Substitutions in a nanobody against YjbR

The target is the YjbR protein from Intrasporangiaceae.

Target sequence: MAALDDLLPLGTGLERSYPVYVRGRLKFRVKQIVYVAFSLDEAVMGFAFPKEERTALVASEPHKFHMPSSSDLRFNWVHADLAALEPTEARELVVDAWRMVVPKKVSRAYDLAHPNGPG

Starting nanobody, numbered sequentially along the chain: QVQLQESGGGLVQPGGSLRLSCAASGSTSSINIFGWYRQAPGKQRELVAAILITGRKIYADSVKGRFTISRDNAKNTVYLQMNSLKPEDTAVYYCTATTETSRGAYWGQGTQVTVSS

Structure prediction before any mutation:
């Protein structure tokens, strides 16, 4: 089961990424772009994910993934229940979300340094 | 805006200790996360430790058990207590801070730590 503590080192350490609280909710950002956000109770992770693939993801694993609120449907965004994820799986989702918000040279440098992923 | 000033770096023998300080000034009431990063010559900058407004602390695996981050909210200051120092800890250490409205992290100028016999 994944928890915030499994992900916080990534959100703090990934290139150009920083964690921040906004109205009590922890978020990971690059510049002003939020690519991961946690619910107040830290049980739900919202993360950047292509909206064209989102419905298929939720349908394939509805115990893990959920559609975002109606106000967020226009964004590349999906929700996960952290307790339904393995820590390695959750870390890969965070890195994939981060890849969407950094230049390719930055994400490729990460991939070269981590050929087996975030762990 | 937030300005950060590191202090406490220097030359120390292996096994020794140093305490880094970082004082924040400016719009400091909005700081919710402090961090310490380091960069050795020819290497990428890496996270060392961070402390969240909740008091939750993060450490890089390479420093766990040896380094301790803390903050003094009355002084708007973050500290890094570095014990059992190794030559591999030699780097410029940078203080960082984030605020709710920042477009990124604020960075200090850095302080040199050298661990050498």

Every structure here, and every gain, loss or tie, is computed rather than measured.

Problem 1. The starting nanobody is the first template. Its Glu100, in CDR3, rests against the target's Val22. What does E100F do?

Solution. The design ranks far lower and is discarded. It cannot be placed reliably on the target, so no contacts explain the loss.

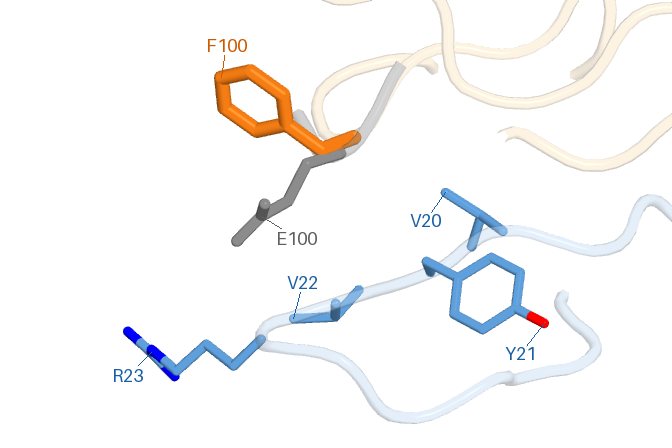
E100F beside target Val20 to Arg23, with the old side chain gray, the new one orange and target residues blue. Dashes in these pictures mark polar contacts in a single prediction; the text counts only contacts that most of the models share.

Problem 2. Ile33 in CDR1 touches the target's Pro19 and Val20, while the backbone of Ser102 in CDR3 hydrogen-bonds to target Arg29. How do I33V and S102G fare together?

Solution. The pair ranks higher and becomes the template. Val33 keeps the Pro19 contact, and the Gly102 backbone bonds to target Tyr18, Arg29 and Gln32. Binder Thr99 and Glu100 add backbone bonds to Arg29. Smaller side chains may let the loops settle closer, though this design cannot separate the two substitutions.

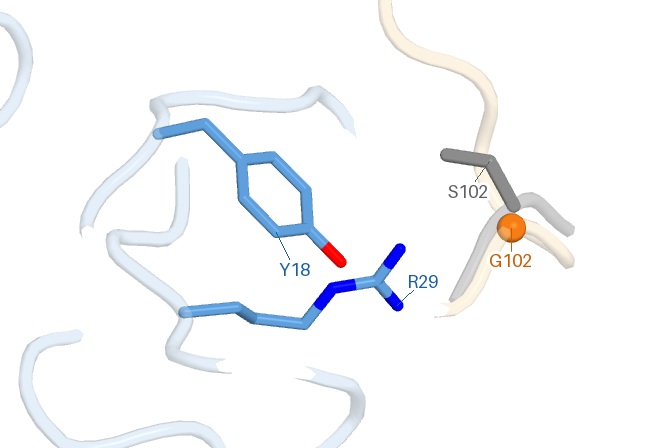
S102G with target Tyr18 and Arg29.

Problem 3. Arg103 in CDR3 lies against the target's Gln32. Does reversing its charge with R103E matter?

Solution. The ranking hardly moves, and Arg103 stays. Glutamate makes the same contact with the neutral Gln32, suggesting that charge matters little here.

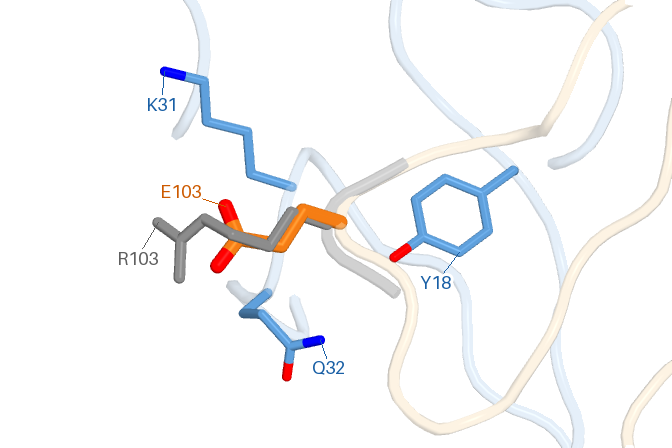
R103E with target Tyr18, Lys31 and Gln32.

Problem 4. Ala105 in CDR3 only grazes the target's Tyr18. What follows from A105P?

Solution. This design ranks higher and is the new template. Proline sits against Tyr18, and binder Val33 and Thr98 gain contacts with target Tyr21 and Val20 respectively, while binder Asn32 and Thr54 lose some. The proline ring probably offers the tyrosine more nonpolar surface, and may also stiffen the loop.

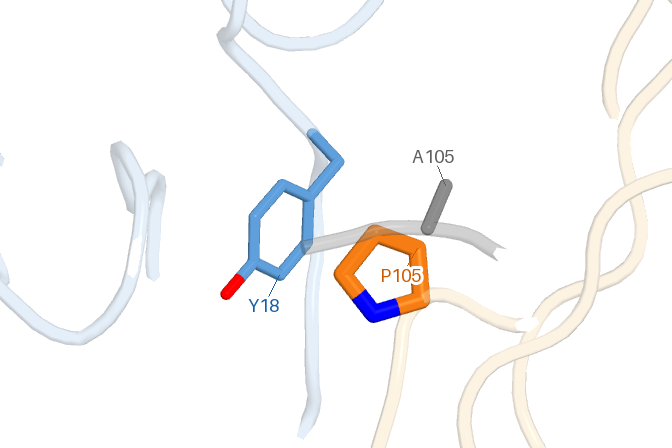
A105P with target Tyr18.

Problem 5. Ile53 in CDR2 leans on the target's Tyr21. Where does I53G rank?

Solution. It ranks far lower, so Ile53 is retained. Glycine makes no stable contact, and the binder shifts: its Asn32 and Val33 leave Tyr21, and its Leu52 leaves target Leu8. Although other contacts form, isoleucine's bulk seems necessary to seat the loops around Tyr21.

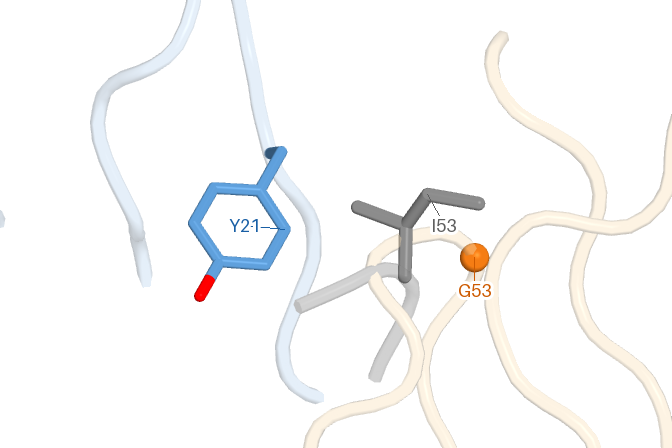
I53G with target Tyr21.

Problem 6. Asn32 in CDR1 also touches the target's Tyr21. Where does N32G rank?

Solution. It ranks higher, and Gly32 joins the template. Glycine scarcely reaches Tyr21, but binder Thr98 gains a hydrogen bond to the backbone of target Pro19. Removing asparagine may let the binder fit better along this strand.

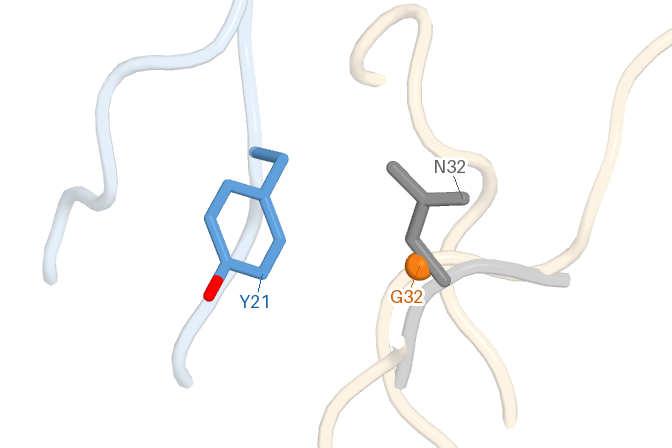
N32G with target Tyr21.

Problem 7. The backbone of binder Gly102 now hydrogen-bonds to the target's Tyr21 backbone and to Arg29. What happens when G102S restores serine?

Solution. The design ties with the template, which keeps glycine. Serine holds the Arg29 bond and loses the Tyr21 bond, perhaps offset by new contacts from binder Glu100 to target Val22 and Arg23. This hints that I33V mattered more in the earlier pair, although the template has since changed.

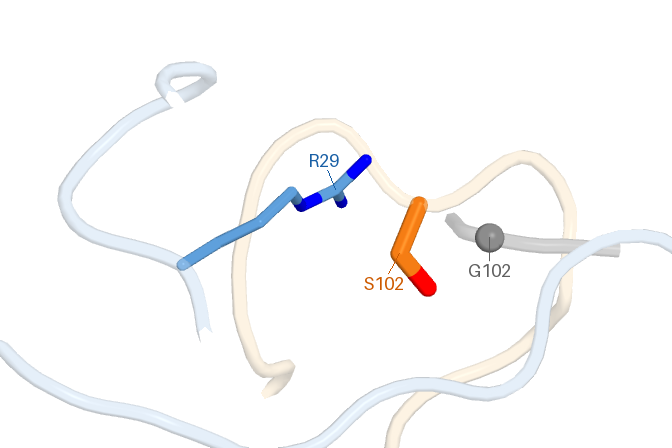
G102S with target Arg29, the old binder laid onto the new pose.

Problem 8. Ile58 in CDR2 contacts the target's Leu8 and Pro9. Thr98 in CDR3 touches target Tyr18 and Val20 and bonds to the Pro19 backbone. What do I58V and T98D do together?

Solution. The design ranks far lower, and neither is kept. Both positions preserve their packing, but the Pro19 bond disappears, as does the bond from binder Gly102 to target Tyr21. Placing aspartate's charge against a largely nonpolar patch is a plausible cost, though I58V may contribute.

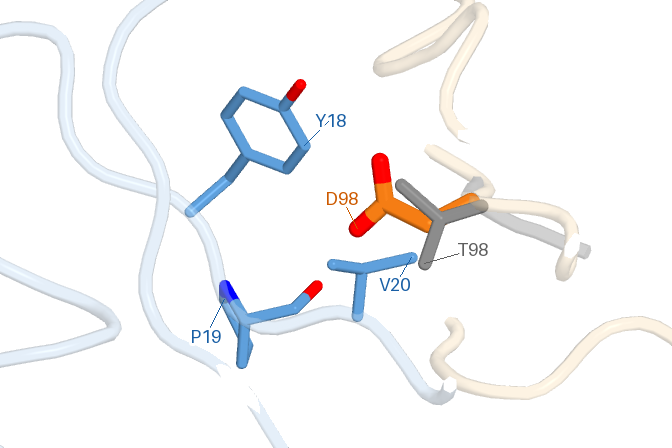
T98D with target Tyr18, Pro19 and Val20.

Problem 9. Binder Glu100 now just brushes the target's Tyr21, Val22 and Arg23. How does E100Y compare?

Solution. It ranks about level, leaving the template unchanged. Tyrosine lies against target Tyr21 and Gly24 without evident benefit. An aromatic ring can therefore fit here, and the earlier phenylalanine result may reflect the different template or the missing hydroxyl.

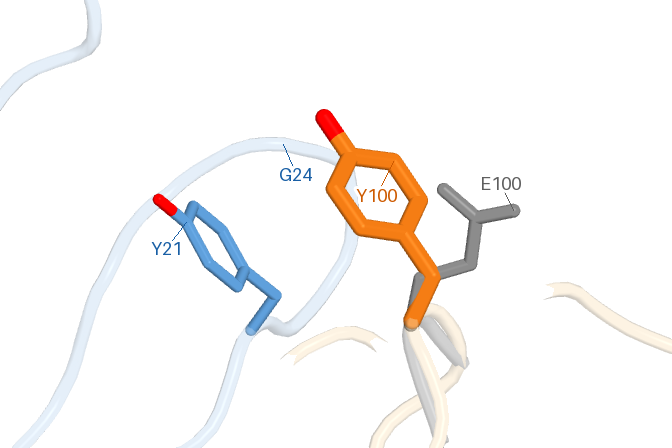
E100Y with target Tyr21 and Gly24.

Problem 10. Val33 in CDR1 sits against the target's Pro19 and Tyr21. What is the effect of V33D?

Solution. The result ranks far lower, and valine stays. Aspartate still touches Tyr21 and bonds to the backbone of target Arg23 and Gly24, but leaves Pro19. Binder Thr98 and Gly102 also lose their bonds to the strand's backbone. The carboxylate probably draws the loop toward polar partners at the expense of a better nonpolar fit.

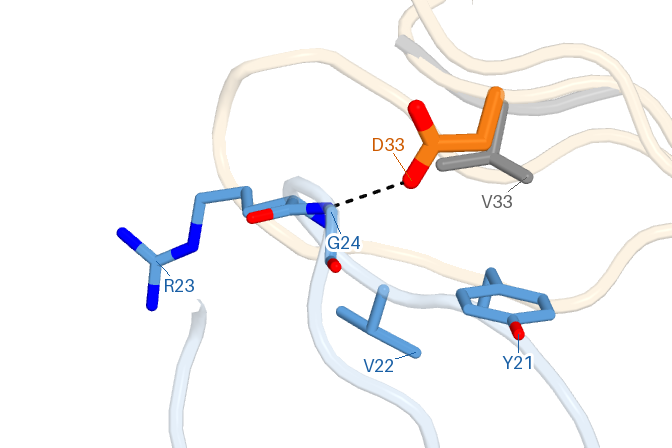
V33D with target Tyr21 to Gly24, the old binder laid onto the new pose.

Problem 11. Gly32 in CDR1 has only a glancing contact with the target's Tyr21. What does G32T change?

Solution. The rank is essentially unchanged, so glycine remains. Threonine meets Tyr21, but binder Ile53 loses its contact with that residue, possibly an even trade. The earlier gain at position 32 thus seems to come from losing asparagine rather than from a need for glycine.

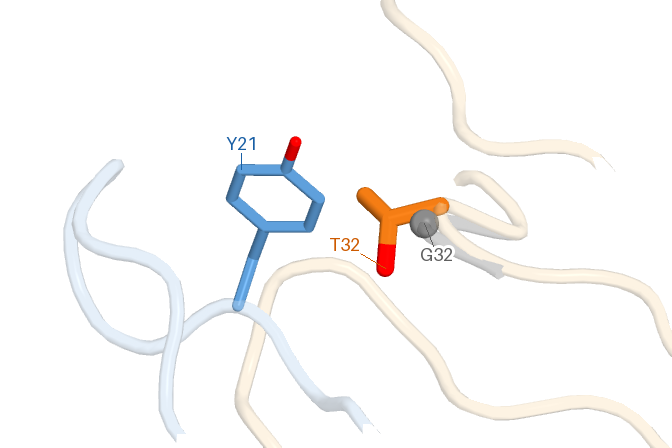
G32T with target Tyr21.

Problem 12. Arg56 in CDR2 lies along the target's Leu4, Asp5 and Leu8 and forms salt bridges with Asp5 and Glu42. Binder Gly102 bonds to target Tyr21 and Arg29. How does a design with R56H and G102T fare?

Solution. It ranks lower and is set aside. Histidine makes only faint contacts and no salt bridges, while threonine keeps the Arg29 bond but loses the Tyr21 bond. Reduced contact with the target's helix may explain the drop, but neither substitution is tested alone.

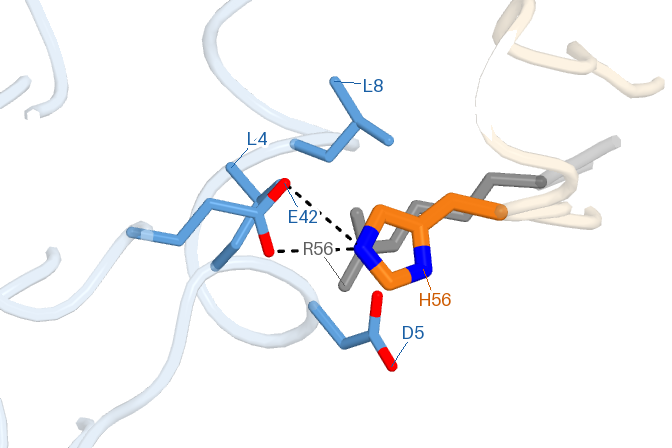
R56H with target Leu4, Asp5, Leu8 and Glu42.

Problem 13. Leu52 in CDR2 spans the target's Leu8 and Tyr21, and binder Thr98 engages target Tyr18, Pro19 and Val20. What comes of L52V with T98S?

Solution. Together they rank lower, and the template stands. Valine keeps Tyr21 but misses Leu8. Serine keeps Val20 and the Pro19 bond but misses Tyr18. Each side chain gives up a carbon and some packing, so either or both could be responsible.

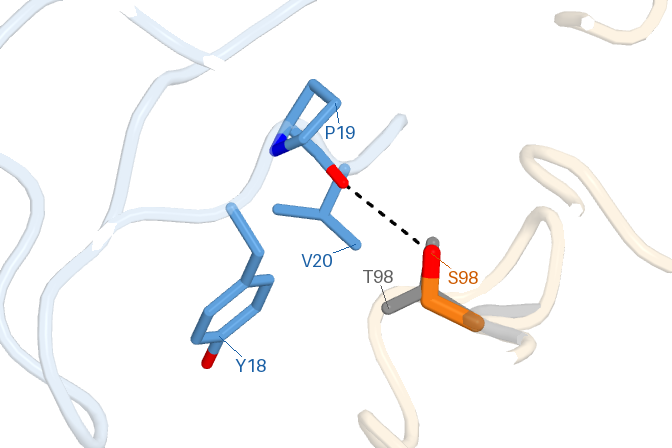
T98S with target Tyr18, Pro19 and Val20.

Problem 14. Binder Arg56 pairs its charge with the target's Asp5 and Glu42 and touches Leu4, Asp5 and Leu8. What does R56M do?

Solution. The two designs rank about equally, and arginine stays. Methionine loses the salt bridges but covers the same helix residues, and binder Ile58 gains contact with target Thr12. A long side chain lying along the helix appears to matter more than its charge.

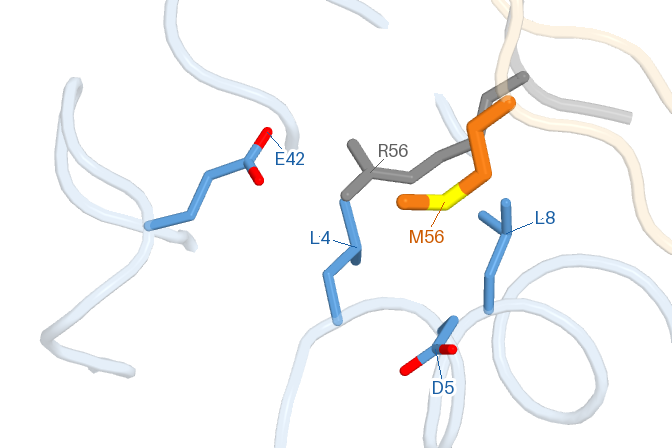
R56M with target Leu4, Asp5, Leu8 and Glu42.

Problem 15. Binder Leu52 touches the target's Leu8 and Tyr21. How does L52K rank?

Solution. Lysine ranks far lower and is not adopted. No dependable arrangement of the complex emerges, so there are no contacts to inspect. A likely reason is the cost of burying a charge between leucine and an aromatic ring.

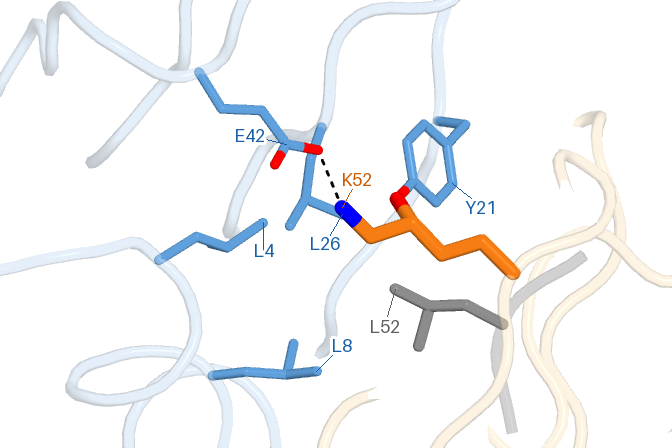
L52K with target Leu4, Leu8, Tyr21, Leu26 and Glu42.

Problem 16. The backbone of Gly104 in CDR3 hydrogen-bonds to the target's Gln32. What results from G104S?

Solution. The ranking holds steady, and the template keeps glycine. Serine skims target Tyr18 and Arg29. The Gln32 bond is lost, as is the bond from binder Gly102 to target Tyr21, but binder Glu100 and Arg103 gain bonds to target Arg23 and Tyr18 respectively. This loop seems able to exchange hydrogen bonds at little cost.

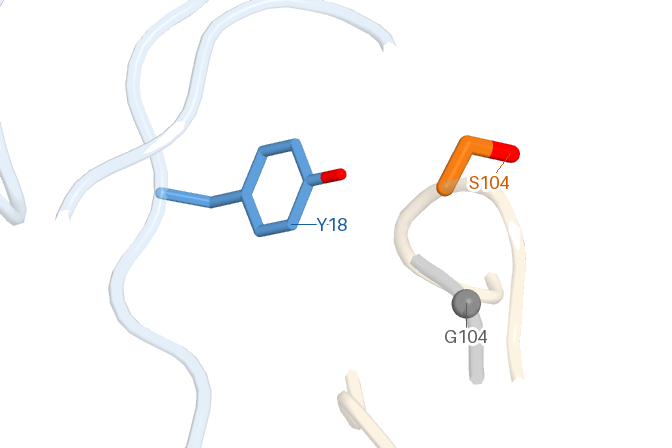
G104S with target Tyr18.

The best design carries N32G, I33V, S102G and A105P. It ranks far higher than the starting nanobody, and its interface is predicted with confidence.

Final sequence: QVQLQESGGGLVQPGGSLRLSCAASGSTSSIGVFGWYRQAPGKQRELVAAILITGRKIYADSVKGRFTISRDNAKNTVYLQMNSLKPEDTAVYYCTATTETGRGPYWGQGTQVTVSS

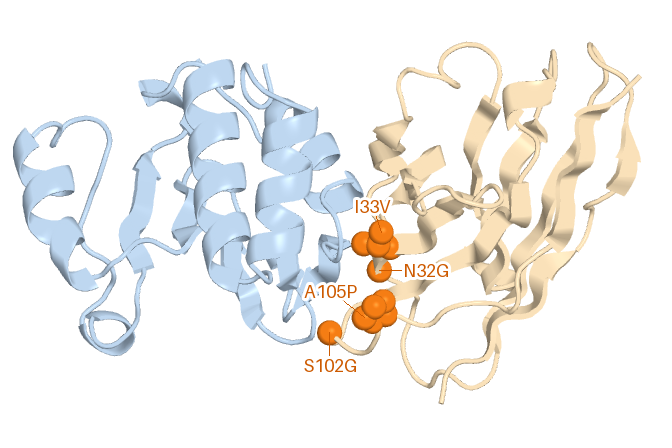
The final complex, with the target pale blue, the binder pale orange and side chains that differ from the start as orange spheres.

The predictions favor a binder that lays nonpolar side chains across the target's Tyr18 to Tyr21 strand and the helical surface around Leu8. On the strand, that means the binder's Val33, Ile53 and Pro105, together with Thr98, which combines packing with a hydrogen bond. Binder Leu52 links strand to helix, while Ile58 and a long side chain at 56, arginine or methionine, cover the helix. Framework residues Tyr37 and Leu47 meet target Thr12, though neither is varied.

Binder position 32 favors glycine or threonine over asparagine, and positions 102 to 104 tolerate the single substitutions tried. Position 100 accepts tyrosine in a later template, although phenylalanine fares badly in the first. The predictions argue against aspartate at 33, lysine at 52 and glycine at 53. Less certainly, because the evidence comes from paired substitutions, they also disfavor aspartate at 98 and shorter side chains that give up packing at 52, 56 or 98.